Substitutions in a minibinder against a Streptomyces NUDIX hydrolase

The target is a NUDIX hydrolase from Streptomyces, with this sequence: MSAGKRSAGLLLFRTTGTGSERDVEVLIGHMGGPFWAGRESAAWSVPKGEYGPDEEPAAAARREFEEELGVPVPDGVWLPLGEARQRSGKTVTVWAVEAELDVASVVPGTFTMEWPRGSGVQQEFPEMDRFAWCTPEQAAERLIAGQRVFVQRLRAQVRGAAASPEA

The minibinder starts from this sequence: SAAEEFRRYFRELEDAADAVDDAELVEAIAEGARLVRTRRELRELLEEIQDIFGEEADELARRLRREFENR

Computed backbone of the complex, before any changes:
Amino acid sequence: MSAGKRSAGLLLFRTTGTGSERDVEVLIGHMGGPFWAGRESAAWSVPKGEYGPDEEPAAAARREFEEELGVPVPDGVWLPLGEARQRSGKTVTVWAVEAELDVASVVPGTFTMEWPRGSGVQQEFPEMDRFAWCTPEQAAERLIAGQRVFVQRLRAQVRGAAASPEA
Amino acid sequence: SAAEEFRRYFRELEDAADAVDDAELVEAIAEGARLVRTRRELRELLEEIQDIFGEEADELARRLRREFENR
């Protein structure tokens, strides 16, 4: 079995509700460029990026967040959400951080490519072209399939921490 | 290079593979492959596809070659 690539990401969240109604909203981004432009469902991602064997996954998660959103990672405790394997064999490791972020303040990184196809014209696109705070239901519809598990894990941790164990 | 532009078309090809079914992925790869201009660029892109998909790369590679030859 060949080793897949590794990526690490950072999922900002904020809590909603109280007690047994406690839940989360998460910050995710819509992927930019022509392939993704007409897609809403399964076209959003946790901010993440690839890293090599000499970089720690948490350091990569911070670096990629700051590159993609153009702002520092907010202060806070990093909750591990573990790993998930994408269909391609890529392993993604994600942490969550509780924070507020004004999506209007982000300054996305960009890339260039020829577009339209065959035109000879180079165009610039943001790497992520929209960011949103999403409910778990919105995130489940929007995220690419291999990342849905991270919201489920976060939700379980937050809701489990609020619930008293049955005695 | 065209290999770099092909990668940028998808942002990350692995994420595209998680977003769409196999038939749609093949068509999307074929559309992106029309950015390739030379046989050297084709070779570079085929190497990337092999690296990402492993054993599944054969169908994708055949489609990419066909689209290049049909330009």
């Amino acid at each position: 079995m060949s080793a897949g690539k590794r990526s690490a990401g950072l999922l900002l969240f904020r809590t909603t509700g109280t007690g047994s109604e406690r839940d989360v909203e998460v910050l995710i981004g819509h992927m930019g460029g022509p392939f993704w432009a007409g897609r809403e469902s399964a076209a959003w991602s946790v901010p993440k990026g690839e890293y090599g064997p000499d970089e720690e996954p948490a350091a990569a998660a911070r670096r990629e967040f700051e590159e993609e959103l153009g702002v520092p990672v907010p202060d806070g405790v990093w909750l591990p959400l573990g790993e998930a394997r994408q269909r391609s064999g890529k392993t993604v490791t994600v942490w969550a951080v509780e924070a507020e972020l004004d999506v209007a303040s982000v300054v996305p990184g960009t890339f260039t490519m020829e577009w339209p196809r065959g035109s000879g014209v180079q165009q610039e696109f943001p790497e992520m072209d929209r960011f949103a705070w999403c409910t778990p239901e919105q995130a489940a519809e929007r995220l690419i399939a291999g990342q849905r598990v991270f919201v489920q894990r976060l939700r379980a941790q937050v809701r489990g921490a609020a619930a008293s164990p049955e005695a | 290079s065209a290999a770099e532009e092909f990668r940028r078309y998808f942002r990350e090809l692995e994420d595209a593979a998680d977003a769409v079914d196999d038939a749609e992925l093949v068509e999307a790869i074929a559309e992106g492959a029309r950015l390739v201009r030379t046989r050297r660029e084709l070779r570079e892109l085929l190497e990337e596809i092999q690296d990402i998909f492993g054993e599944e790369a054969d169908e994708l590679a055949r489609r990419l070659r066909r689209e290049f030859e049909n330009r």

Every structure and effect on binding here is a computed estimate, presumably a reasonable one, and none has been measured.

We begin with E12Q in the binder's first helix, where E12 forms salt bridges with the target's K48 and K90 and lies near its like-charged E50. The variant ranks lower than its parent, the starting design, and the model cannot place it with confidence. Glutamine keeps the shape but drops the charge, so losing the attraction to the lysines probably costs more than is gained by easing the repulsion.

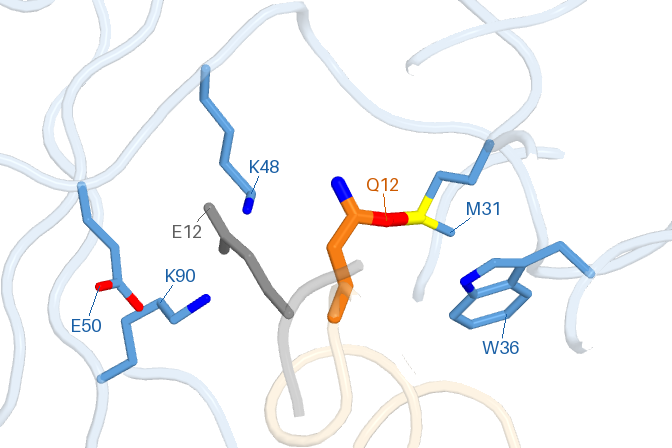
E12Q near the target's M31, W36, K48, E50 and K90, with the old side chain gray, the new one orange and target residues blue. Throughout, dashed lines are the polar contacts of just the one model drawn; only those that persist from model to model count as bonds in the text.

In the second helix, E31Y replaces a glutamate that pairs with the target's R117. This is predicted to weaken binding, and we keep the parent. No reliable complex emerges, so either the lost charge or the bulky ring could be responsible.

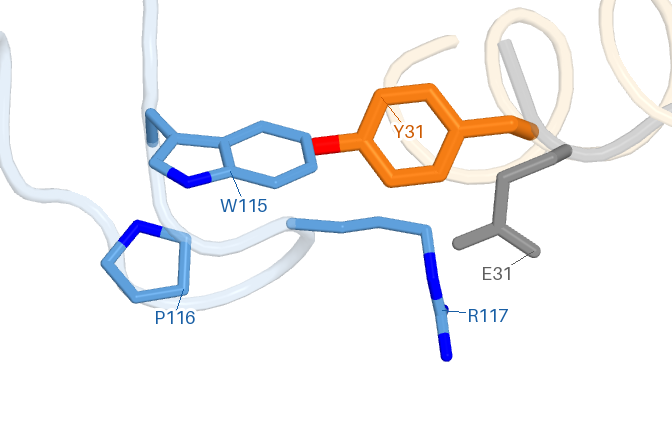
E31Y laid onto the parent's pose, beside the target's W115, P116 and R117.

Back in the first helix, E5N shortens and neutralizes a side chain that rests against the target's M113. The modelled interaction gets stronger, and this variant becomes the parent. N5 still meets M113, and now also touches the target's E114 and hydrogen bonds to its backbone, while the binder's R11 gains contact with the target's E127. A neutral amide plausibly suits this spot because it can donate a hydrogen bond and brings no negative charge toward E114.

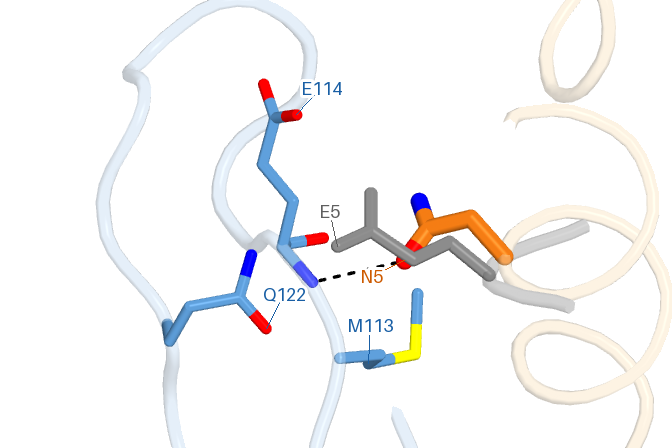
E5N with the target's M113, E114 and Q122.

Next door, E4A trims a glutamate that has no lasting contact with the target. The variant ranks higher, so we carry A4 forward along with N5. The alanine makes no regular contact either, and the binder's R11 actually loses touch with the target's G32, W36 and E127. Alanine may steady the start of the helix, but the contacts do not explain the gain.

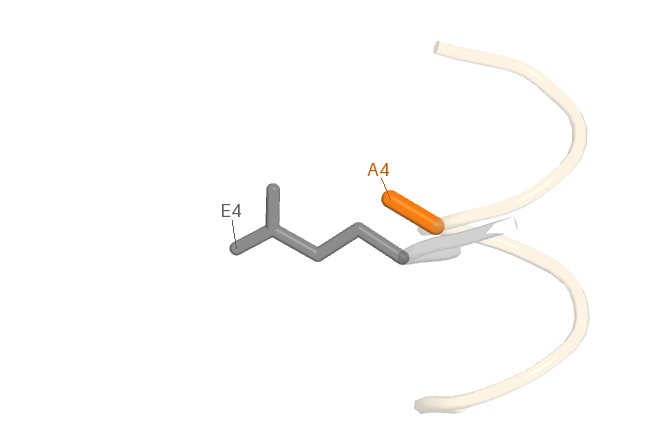
E4A, with no target residue near enough to draw.

Now take I52S in the third helix. The binder's I52 lies against the target's R87 and S88, and its backbone hydrogen bonds to R87. Serine is predicted to be very harmful, leaving the binding arrangement uncertain, and the parent stays. A serine has the same backbone atoms, which points to the lost hydrophobic bulk as the cause, whether that bulk serves to cover this target loop or to support the binder's own fold.

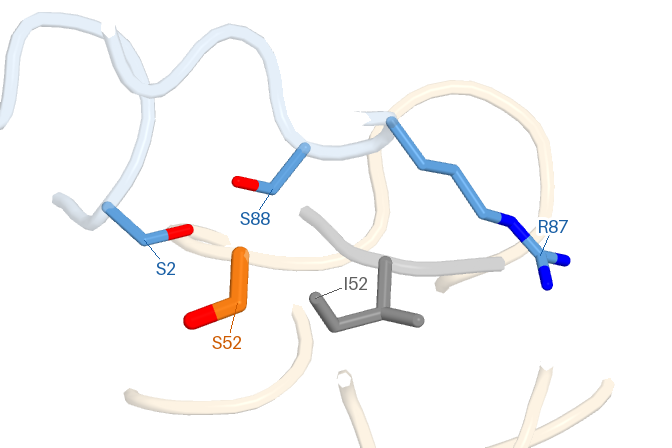
I52S laid onto the parent's pose, near the target's S2, R87 and S88.

Y9G removes a ring from the first helix that nestles against the target's P34, F35 and W115. The variant ranks far lower, with no trustworthy placement on the target. Glycine offers that hydrophobic patch nothing and also tends to loosen a helix, so two explanations are open.

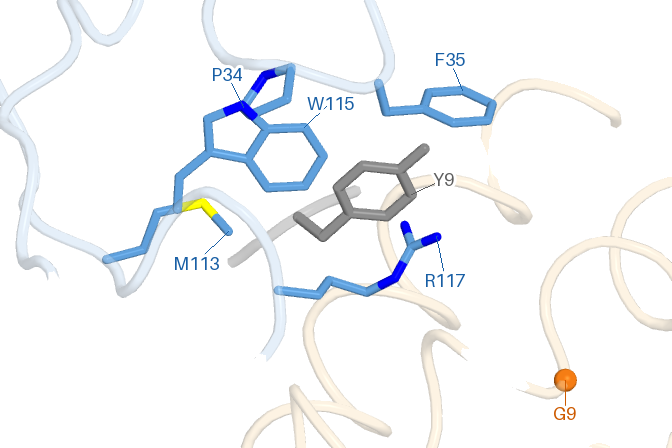
Y9G laid onto the parent's pose, with the target's P34, F35, M113, W115 and R117.

Y9I puts a branched hydrophobic side chain in place of the same tyrosine, facing the same proline and aromatic rings. The modelled interaction gets much weaker, again without a dependable complex, and Y9 stays. Taking the two variants together, hydrophobicity alone seems insufficient: the patch probably favors the reach and flat face of an aromatic ring.

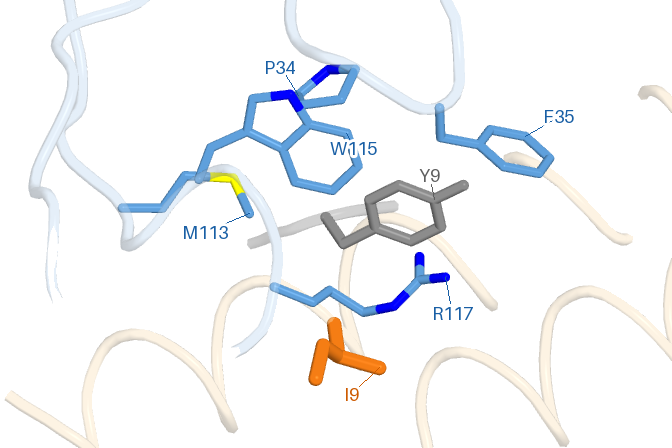
Y9I laid onto the parent's pose, with the target's P34, F35, M113, W115 and R117.

Further along that helix we have D18N. The binder's D18 hydrogen bonds to the target's Q86 and sits against both Q86 and I144. The substitution is predicted to weaken binding sharply and is dropped. The model finds no convincing fit, and since asparagine is almost the same size as aspartate, the likely loss is the negative charge or an oxygen that accepts hydrogen bonds.

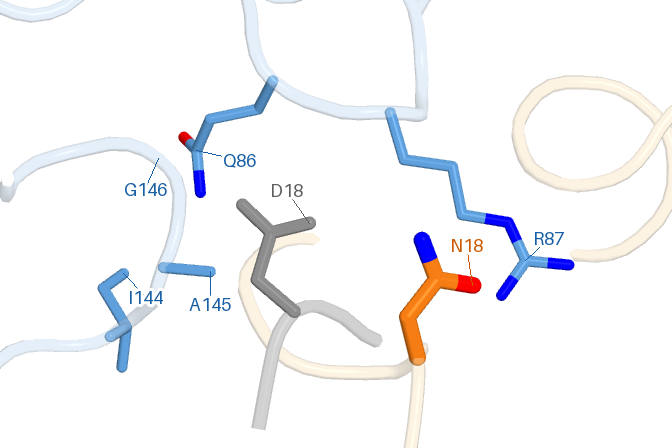
D18N laid onto the parent's pose, among the target's Q86, R87, I144, A145 and G146.

In the third helix, E48L exchanges a glutamate, salt-bridged to the target's K5, for a leucine. This variant ranks far higher and takes over as the parent. L48 settles against the target's S88, and the binder's E47 picks up a contact with the target's S2. Meanwhile the binder's E14 also loses its salt bridge to K5, and its R7 ends up near that like-charged lysine. So the design improves while giving up charge pairs. Exposed salt bridges are often worth little, and a nonpolar side chain may seat this helix better against the loop around S88.

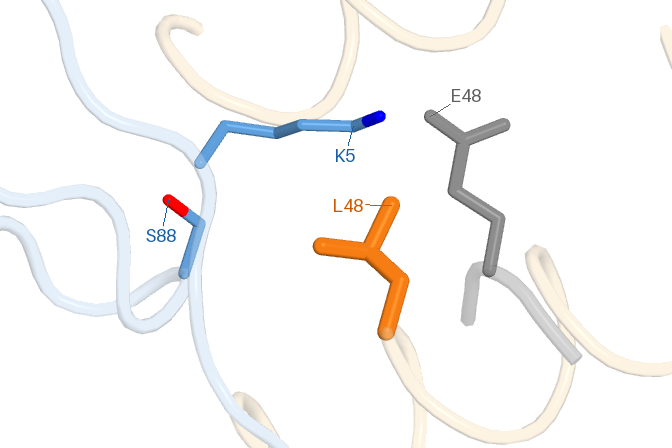
E48L with the target's K5 and S88.

D18E lengthens the acid at position 18. In the new parent, D18 touches the target's Q86 and I144, hydrogen bonds to the backbone of R87 and G146, and forms a backbone-to-backbone bond with A145. The change is predicted to be harmless but no help, so we keep aspartate. E18 reproduces all these contacts, which supports the idea that the carboxylate is what counts. Elsewhere, the binder's A17 gains a backbone hydrogen bond to the target's R87, its R11 lets go of E50, and its D15 loses its links to Q86 and K90.

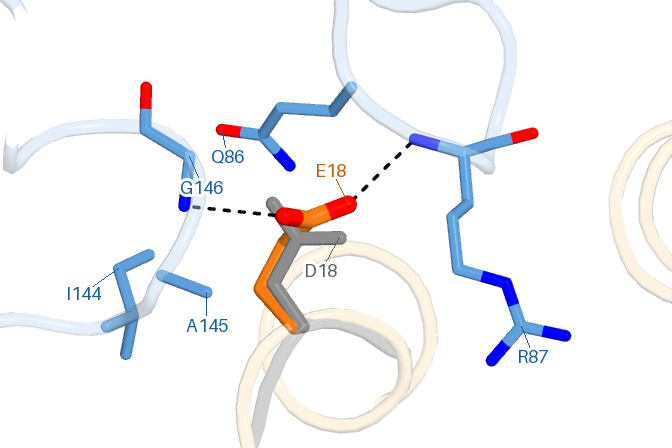
D18E among the target's Q86, R87, I144, A145 and G146.

R40E reverses a charge in the third helix, at a position that does not engage the target. The variant ranks about level with the parent and is not adopted. E40 stays clear of the target too, which probably explains the tolerance, and the binder's E47 slips away from the target's S2 at no evident cost.

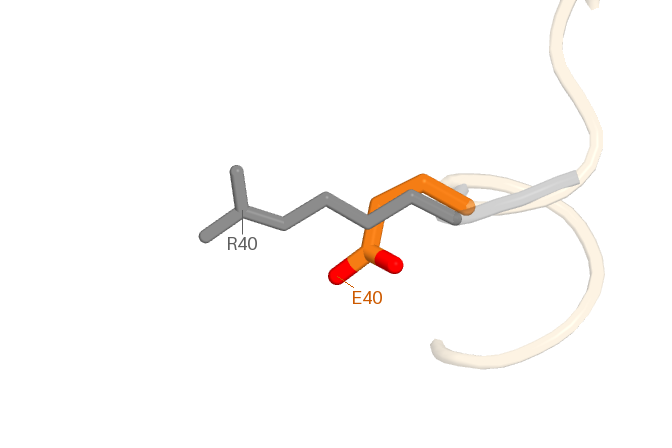
R40E, with no target residue within drawing range.

In the same helix, Q50R adds a positive charge in place of a glutamine with no regular partner on the target. Predicted binding is essentially unchanged, and Q50 remains. The arginine finds no partner either, so it presumably has little to contribute.

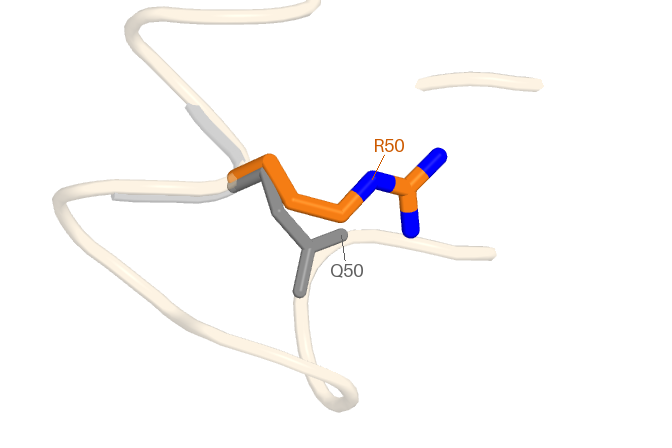
Q50R, shown without target residues because none is nearby.

Moving to the fourth helix, L60I alters the branching of a side chain that lies outside the interface. The modelled interaction holds about steady, and the parent is retained. I60 is also out of contact. The binder's R7 moves away from the target's K5, and its E47 and D51 both release the target's S2, suggesting that these peripheral contacts carry little weight.

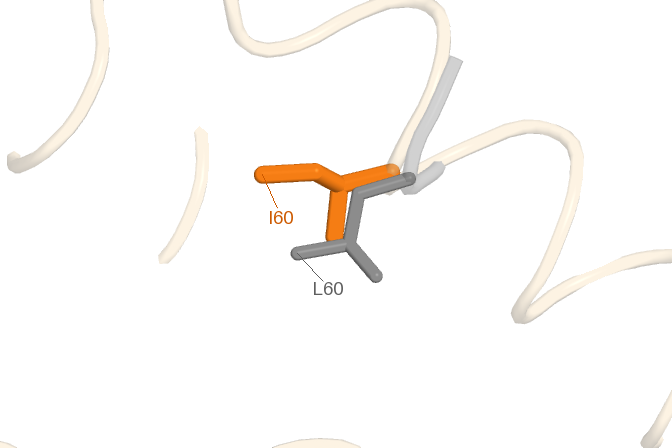
L60I, with no target residue close enough to show.

E12D shortens the binder's E12, which in the current parent leans on the target's F35. This variant ranks far lower and is set aside. Yet D12 forms salt bridges with the target's K48 and K90, and the binder's Y9 gains contact with P34, F35 and M113. The price appears elsewhere: the binder's R8 and R11 lose their salt bridges to the target's E127 and E50, and its D18 loses the backbone bond to A145. The shorter acid may reach the lysines only by shifting the helix. With the earlier glutamine result, this suggests that position 12 needs both the charge and the length of glutamate.

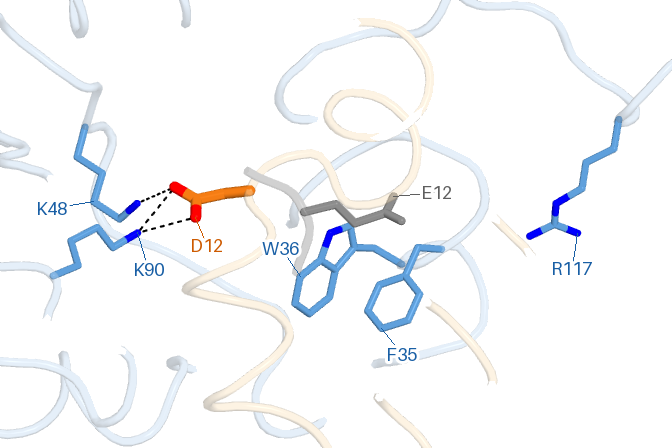
E12D with the target's F35, W36, K48, K90 and R117.

E31A cuts back a second-helix glutamate that now only grazes the target's R117. The substitution is predicted to be harmless, with no gain to carry forward. Alanine brushes R117 just as lightly. The charge therefore looks dispensable here, and tyrosine's earlier cost may have come from its bulk, although that was tested in a different parent.

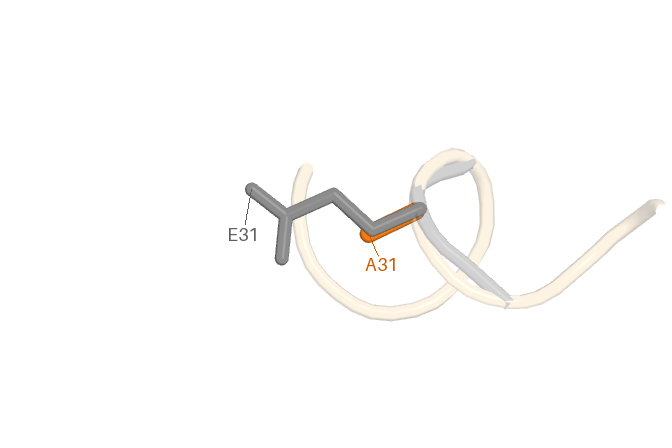
E31A, with no target residue near enough to be drawn.

F68W enlarges a ring in the fourth helix that makes no sustained contact with the target. The ranking hardly moves, and we keep phenylalanine. Tryptophan also stays out of the interface, so its extra surface presumably goes unused.

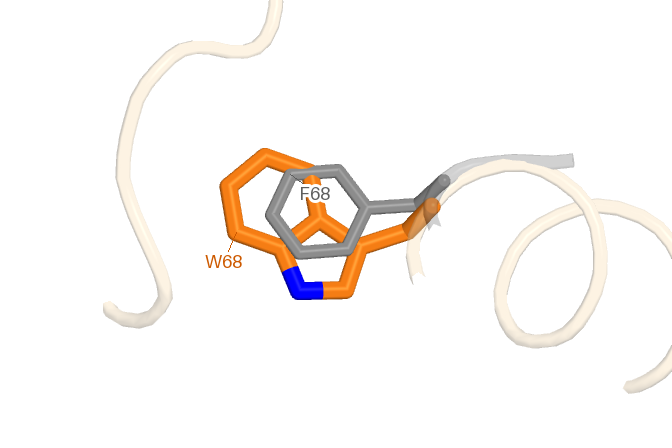
F68W, with no target residue in the immediate vicinity.

D18Y brings an aromatic ring to the place where the binder's aspartate meets the target's Q86 and I144 and bonds to the backbone of R87, A145 and G146. The modelled interaction gets far weaker, with no credible placement, so the parent stands. Tyrosine may crowd the site, but what it shares with asparagine is the absence of a carboxylate. Only the acids hold up here, probably because they accept hydrogen bonds so well from the target's backbone.

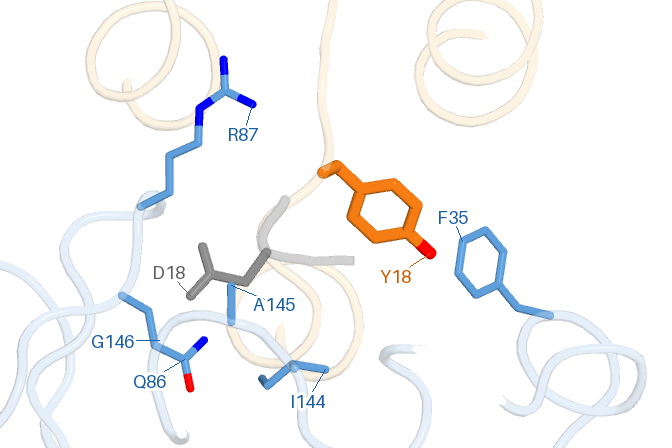
D18Y laid onto the parent's pose, with the target's F35, Q86, R87, I144, A145 and G146.

D15E lengthens another acid in the first helix. The binder's D15 lies against the target's M31, W36 and I144, forms salt bridges with K48 and K90, and hydrogen bonds to Q86. The variant ranks about the same and is not taken up. E15 keeps these contacts except for I144, while the binder's E14 loses a backbone bond to the target's Q86 and its E47 parts from S2. Preserving the charge pairs probably explains why the extra length is tolerated.

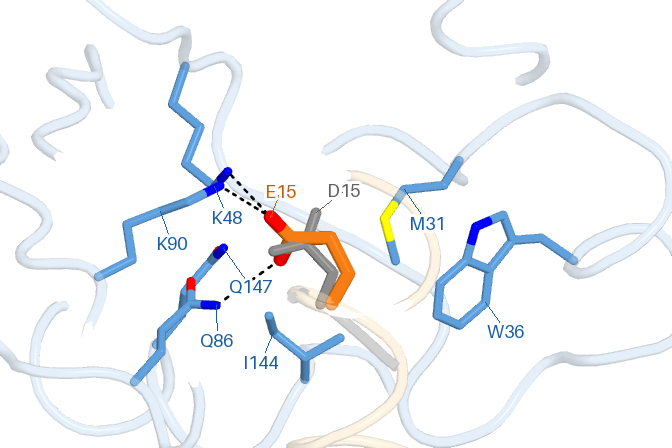
D15E with the target's M31, W36, K48, Q86, K90, I144 and Q147.

The best design carries E4A, E5N and E48L. It ranks far higher than the start, has a confidently modelled interface, and reads: SAAANFRRYFRELEDAADAVDDAELVEAIAEGARLVRTRRELRELLELIQDIFGEEADELARRLRREFENR

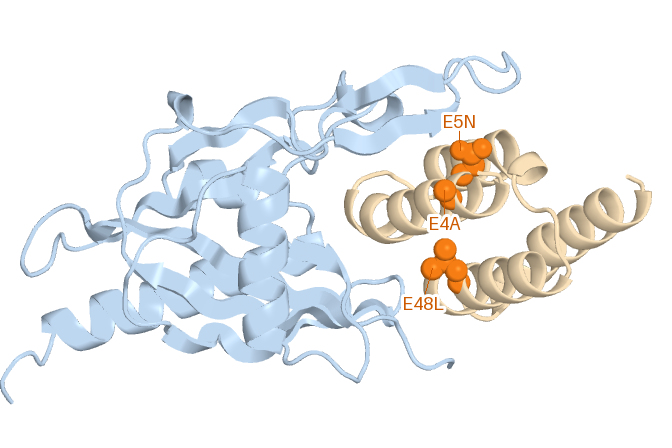
The whole final complex, with the target pale blue, the binder pale orange and the side chains that differ from the start as orange spheres.

So what does this target want? The predictions favor a first helix that presents acids: glutamate at binder position 12, an acid of either length at 15 facing the target's K48 and K90, and an acid of either length at 18 beside the backbone of its R87 and G146. The binder's A16, A19 and V20 cover the target's F35 and W36, and its R8, R11, D22 and E24 add salt bridges, though none of these positions was varied.

The predictions also favor hydrophobic side chains in the third helix, with leucine at 48 and isoleucine at 52 against the target's loop at R87 and S88. They prefer alanine at 4, asparagine at 5 and tyrosine at 9, even though these residues make no persistent target contact in the final model. The changes tried at 40, 50, 60 and 68, away from the interface, make little difference.

What the predictions argue against is neutralizing the acid at 12 or 18, shortening the one at 12, giving up the ring at 9, shrinking 52 to serine, or putting tyrosine at 31. They also warn against judging a substitution by its own salt bridges: E48L gives one up and ranks far higher, while E12D gains them and ranks far lower.